# Varying a helical minibinder against a Nostoc TIR domain protein

The target is a toll/interleukin-1 receptor (TIR) domain-containing protein from the cyanobacterium Nostoc.

Target sequence: MNEAIEVFLSYAREDEALLEELVKHLSILQRQKVIKTWYDRQVSAGAETNAEIDEHFNTARIILLLISADFLRSDDCYSTVERAMKRHKVGEARVIPVILRPVDYQGAVFTNLEPLPVDGKPVTQWTNLDAAFANVATGIRKVVEELASKNL

The site takes in two helical patches, one bearing Glu55, Asn58 and Thr59, the other Lys86, Arg87, Lys89 and Val90. Nearby loops supply Arg61, Gly91, Glu92 and the terminal Leu152. The binder has 71 residues and meets this surface with the first two of its three helices.

Starting binder: DERLREFSNLLYGSLRRFRRAMRRNRGGSRRIRRRILDHLRDRIQVTAEELGFSEEERRDLYEYYVRRVLQ

All structures and outcomes here are computed, and none has been checked by experiment. Each variant is built on, and compared with, the best design so far, called the template. Substitutions are always in the binder.

## 1. L11Y, R24K and I36E

Binder Leu11 grazes target Glu92, Arg24 brushes target Met1 and Glu3, and Ile36 has no lasting contact. With all three replaced, the variant is expected to be a much weaker binder. It finds no reliable placement on the target. Such light contacts hardly explain this, though a charge in place of Ile36 might disturb the binder's own fold.

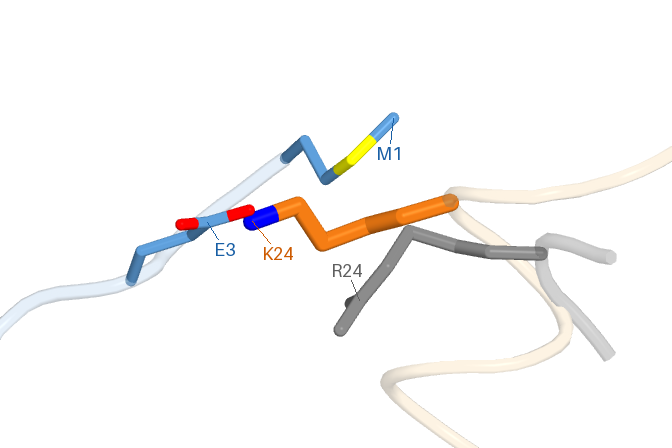
R24K laid onto the template's pose near target Met1 and Glu3, with the old side chain gray, the new one orange and target residues blue. Dashes in these pictures mark polar contacts in a single prediction; only those that persist from model to model count as bonds in the text.

## 2. E6R

Glu6, in the binder's first helix, forms a salt bridge with target Lys86. Arginine here is far inferior by the score, and the complex becomes uncertain. The charge reversal probably turns an attraction into a repulsion.

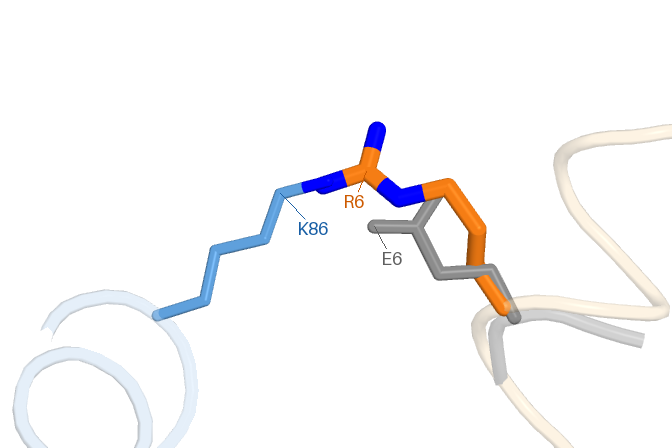
E6R overlaid on the template's pose beside target Lys86.

## 3. L10F, R16K and F18L

In the first helix, Leu10 rests against target Lys86 and Arg87, Arg16 pairs with target Glu55 and lies against Thr59, and Phe18 meets target Leu152. The prediction is for much weaker binding, with no dependable pose. A phenyl ring may fit poorly in Leu10's place, but the three effects cannot be separated.

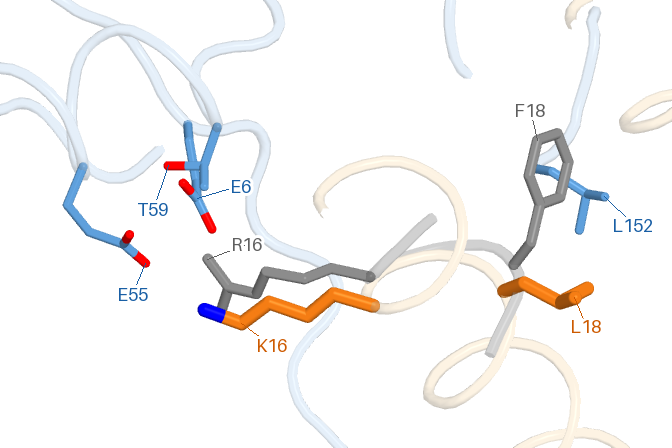
R16K and F18L laid onto the template's pose, with target Glu6, Glu55, Thr59 and Leu152.

## 4. L10S, A21G and E50P

Besides Leu10, this variant changes Ala21, which has no steady partner, and Glu50, which lies against target Lys89 and Val90 and forms a salt bridge with the lysine. It scores far below the template and cannot be placed with confidence. Serine offers little nonpolar surface, glycine loosens helices, and proline both disrupts them and removes the charge, so any could be responsible.

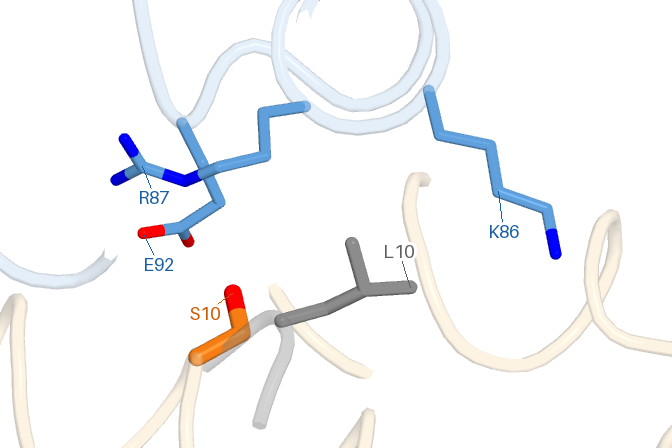
L10S overlaid on the template's pose, near target Lys86, Arg87 and Glu92.

## 5. R17L

Binder Arg17 hydrogen-bonds to the backbone of target Thr59, pairs with Glu92, and lies against Arg61 despite their like charges. The leucine variant is expected to be a far weaker binder, and its position is unresolved. Removing the charge clash evidently does not compensate, perhaps because this spot needs arginine's reach and polar tip.

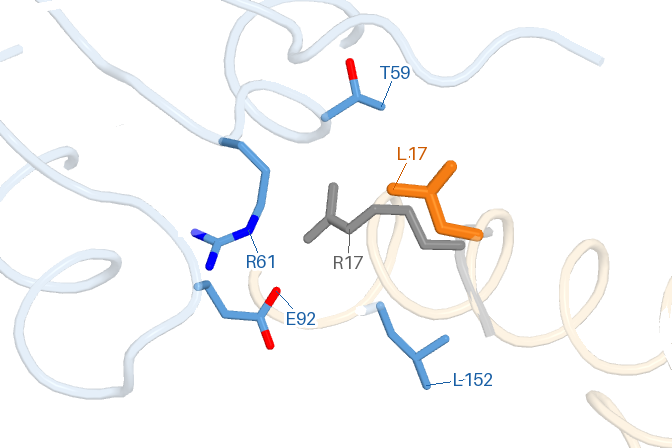
R17L laid onto the template's pose among target Thr59, Arg61, Glu92 and Leu152.

## 6. N9D, R17Y and I36F

Arg17 changes again, along with Asn9, which skims target Asn58, and Ile36, which makes no regular contact. By the score the result is greatly inferior, with no convincing complex. Losing Arg17 could suffice, given the leucine result, although the other substitutions may contribute.

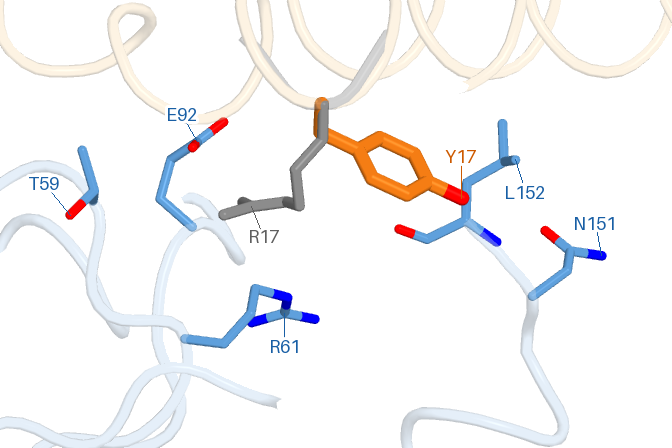
R17Y overlaid on the template's pose, with target Thr59, Arg61, Glu92, Asn151 and Leu152.

## 7. T47I

Thr47, in the binder's second helix, only just reaches target Val90. With isoleucine, the design is expected to be a much stronger binder, and it becomes the template. Ile47 sits against both Val90 and Glu92. The larger, nonpolar side chain probably covers the valine and the aliphatic stem of the glutamate better than threonine can.

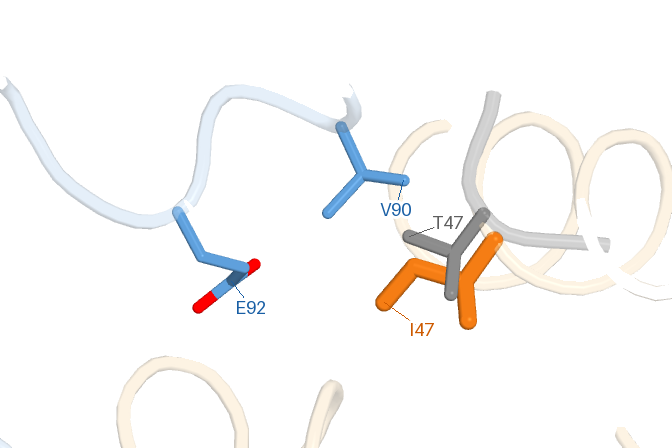
T47I beside target Val90 and Glu92.

## 8. R16V

In the new template, binder Arg16 forms salt bridges with target Glu6 and Glu55 and leans on Thr59. Valine leaves the score essentially level, so the template stays. Val16 retains only a glancing contact with Thr59. The lost bridges apparently add little, as often happens when ion pairs compete with water.

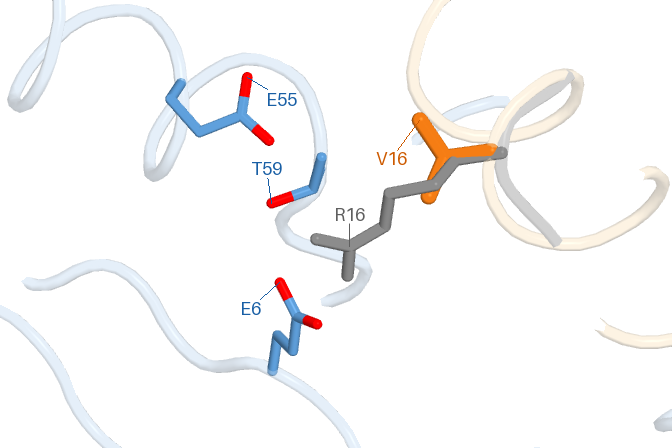
R16V with target Glu6, Glu55 and Thr59.

## 9. E50R

Binder Glu50 makes the salt bridge to target Lys89 and also contacts Val90. Much weaker binding is predicted for the arginine variant, which has no settled pose. As at position 6, a positive charge aimed at this lysine-bearing helix is the likely problem.

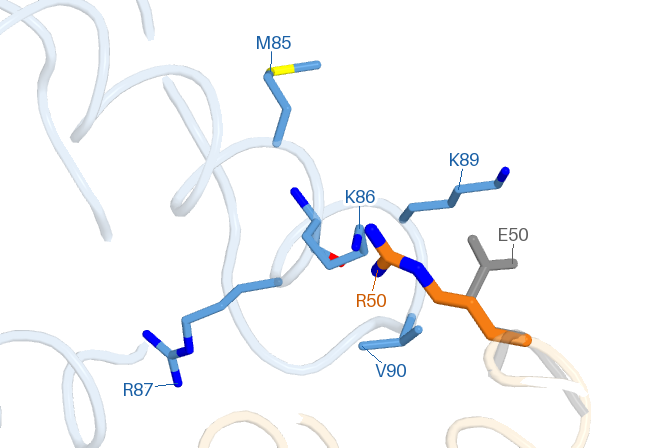
E50R laid onto the template's pose, facing target Met85, Lys86, Arg87, Lys89 and Val90.

## 10. R3Q, R16V and H39F

R16V returns, joined by changes at Arg3, which has no stable contact, and His39, which lies against target Leu152. This combination is superior by the score and is carried forward as the template.

Gln3 remains unengaged, Val16 grazes Thr59, and Phe39 keeps the contact with Leu152. Binder Ala21 now meets Leu152 too, while Arg17 loses its hydrogen bond to Thr59. Since R16V alone is neutral, a more hydrophobic setting for Leu152 is a plausible explanation, but H39F is not tested by itself.

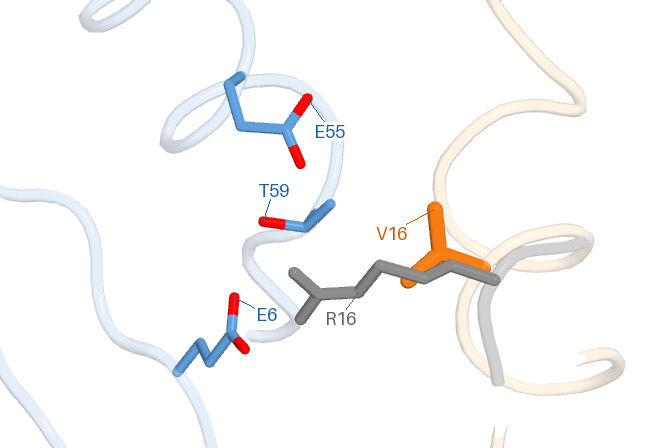
R16V near target Glu6, Glu55 and Thr59.

## 11. D1S, F18A and V66A

Binder Phe18 now only brushes target Leu152, while Asp1 at the N-terminus and Val66 in the third helix have no steady contacts. The variant is expected to be a stronger binder, and all three substitutions enter the template. Ala18 still brushes Leu152, and the other two stay uninvolved. The contacts do not explain the gain, though the ring at position 18 is evidently dispensable here.

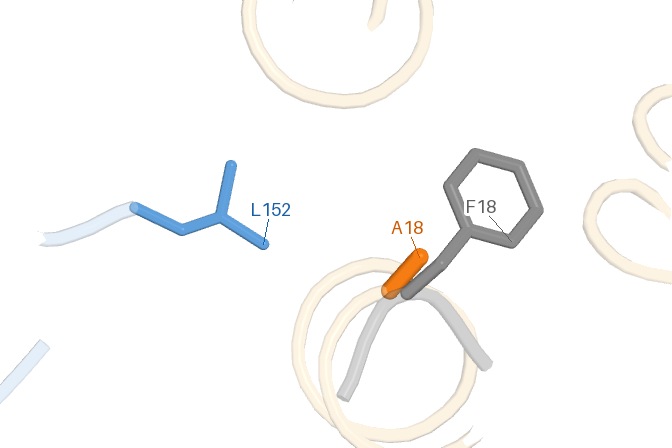
F18A next to target Leu152.

## 12. V46T

Val46, in the second helix, rests on target Val90. Threonine is neither superior nor inferior by the score and is not adopted. It keeps the contact, presumably because its branched shape closely matches valine's.

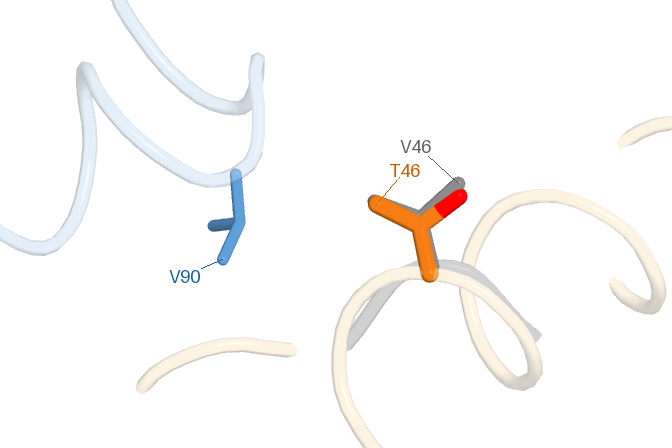
V46T against target Val90.

## 13. A48G

Binder Ala48 follows Ile47 in the second helix but has no consistent contact with the target. Predicted binding is about the same with glycine, and the template is retained. Gly48 makes no contact either, and any cost to the helix does not show.

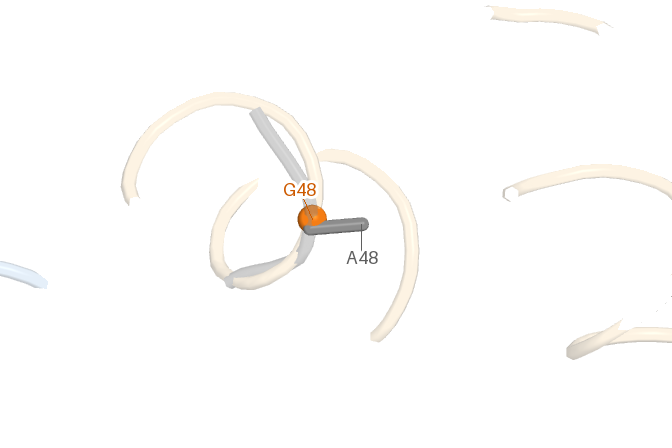
A48G, with no target residue close enough to be drawn.

## 14. R35K

Binder Arg35 makes marginal contact with target Leu152. The lysine variant scores on a par with the template, which is kept. Lys35 no longer reaches the target consistently, suggesting that this contact matters little.

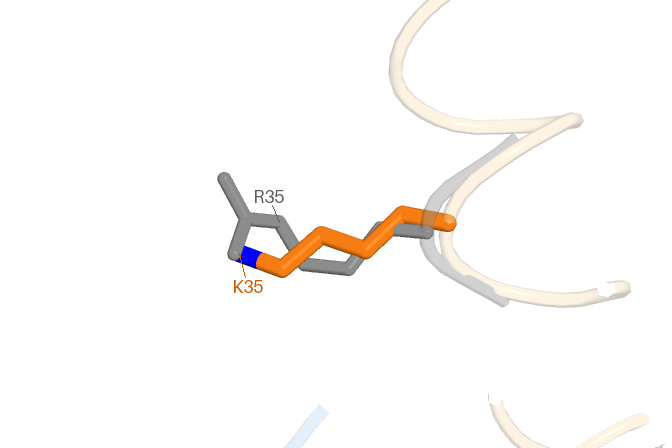
R35K, with no target residue near enough to appear.

## 15. Y12T

Binder Tyr12 hydrogen-bonds to target Glu55 and spreads across Glu55, Asn58 and Thr59. With threonine the expected binding hardly changes, so tyrosine stays. Thr12 contacts only Asn58. Together with R16V, this suggests that the interactions with Glu55 are peripheral, however extensive they look.

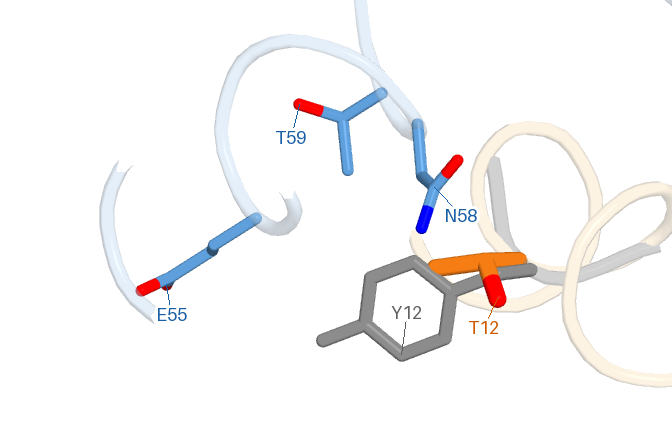
Y12T beside target Glu55, Asn58 and Thr59.

## 16. E6R, L10M and R17Q

Binder Glu6 pairs with target Lys86, Leu10 lies against Lys86 and Arg87, and Arg17 at this stage just rests along target Arg61. The triple variant is far inferior by the score and has no trustworthy placement. E6R alone does as much to an earlier template, so little can be concluded about methionine or glutamine.

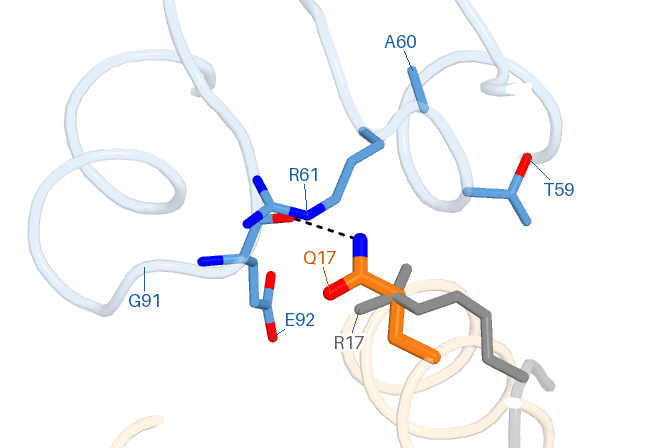
R17Q with target Thr59, Ala60, Arg61, Gly91 and Glu92.

## 17. R43I

From the second helix, Arg43 hydrogen-bonds to the backbone of target Val90 and forms a salt bridge with Glu92. The isoleucine variant is expected to be a far weaker binder, and the model cannot position it reliably. Isoleucine can make neither interaction, which probably explains why it suits position 47 but not this one, a helical turn away.

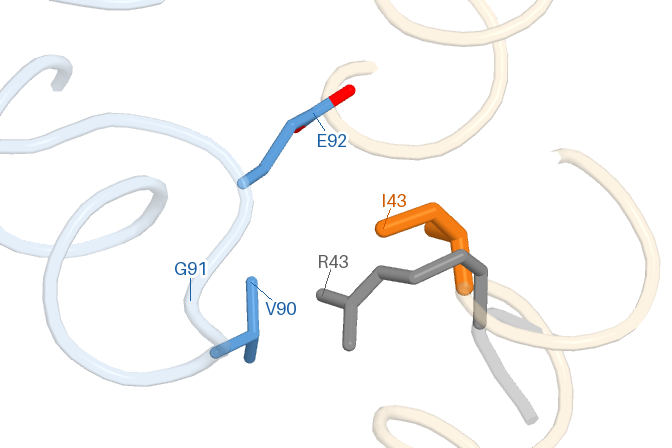
R43I near target Val90, Gly91 and Glu92.

## 18. L10Y

Here Leu10, nestled against target Lys86 and Arg87, is changed on its own. The score puts tyrosine far below the template, with no well-defined complex. Leucine seems to fit the aliphatic stems of those residues closely. That would also agree with the phenylalanine, serine and methionine results, although each of those comes with other substitutions.

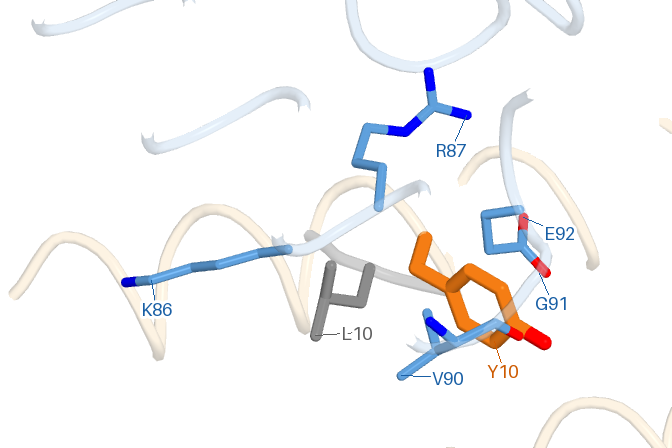
L10Y laid onto the template's pose, with target Lys86, Arg87, Val90, Gly91 and Glu92.

## 19. S14K

Binder Ser14 makes two hydrogen bonds with target Glu92, one involving backbone. Lysine is expected to give a much weaker binder, and no credible pose emerges. Although its charge complements the glutamate, it is probably too long to reproduce serine's close bonding, and it may be repelled by target Arg61.

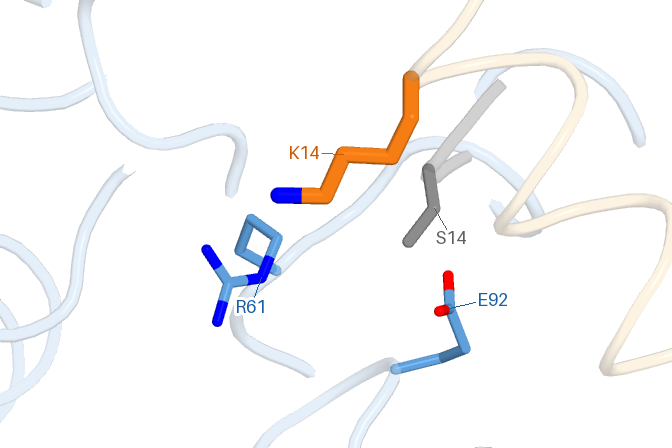
S14K overlaid on the template's pose beside target Arg61 and Glu92.

## The best design and what the target wants

The best design is variant 11, which carries D1S, R3Q, R16V, F18A, H39F, T47I and V66A. It has a confidently predicted interface and is expected to be a much stronger binder than the start.

Final binder: SEQLREFSNLLYGSLVRARRAMRRNRGGSRRIRRRILDFLRDRIQVIAEELGFSEEERRDLYEYYARRVLQ

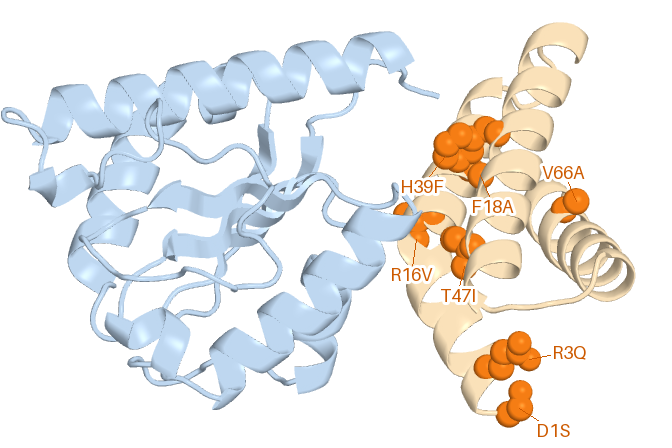
The whole final complex, with the target pale blue, the binder pale orange and side chains that differ from the start as orange spheres.

The predictions favor a binder that surrounds target Val90 and Glu92. That calls for a small hydrogen-bonding serine at binder position 14, arginine at 43 to reach both backbone and carboxylate, and nonpolar isoleucine at 47, the only substitution to give a gain alone. Position 46 accepts either valine or threonine. Facing the basic helix of target Lys86 to Lys89, the preference is for glutamates at 6 and 50 and leucine at 10. Arginine is also favored at 17, although its remaining contact with target Arg61 does not explain why.

Phe39 and Ala21 provide nonpolar company for target Leu152, with less certain benefit. In the final model, binder Gly13 makes a backbone hydrogen bond with target Asn58, and Arg20 and Arg24 form salt bridges with target Glu3, Arg20 also with target Glu6, but none of these is tested in isolation. Binder positions 12, 16, 35 and 48 appear tolerant.

The predictions argue against positive charge at 6 or 50, a bulky aromatic at 10, a long side chain at 14, and aliphatic replacements for the arginines at 17 and 43.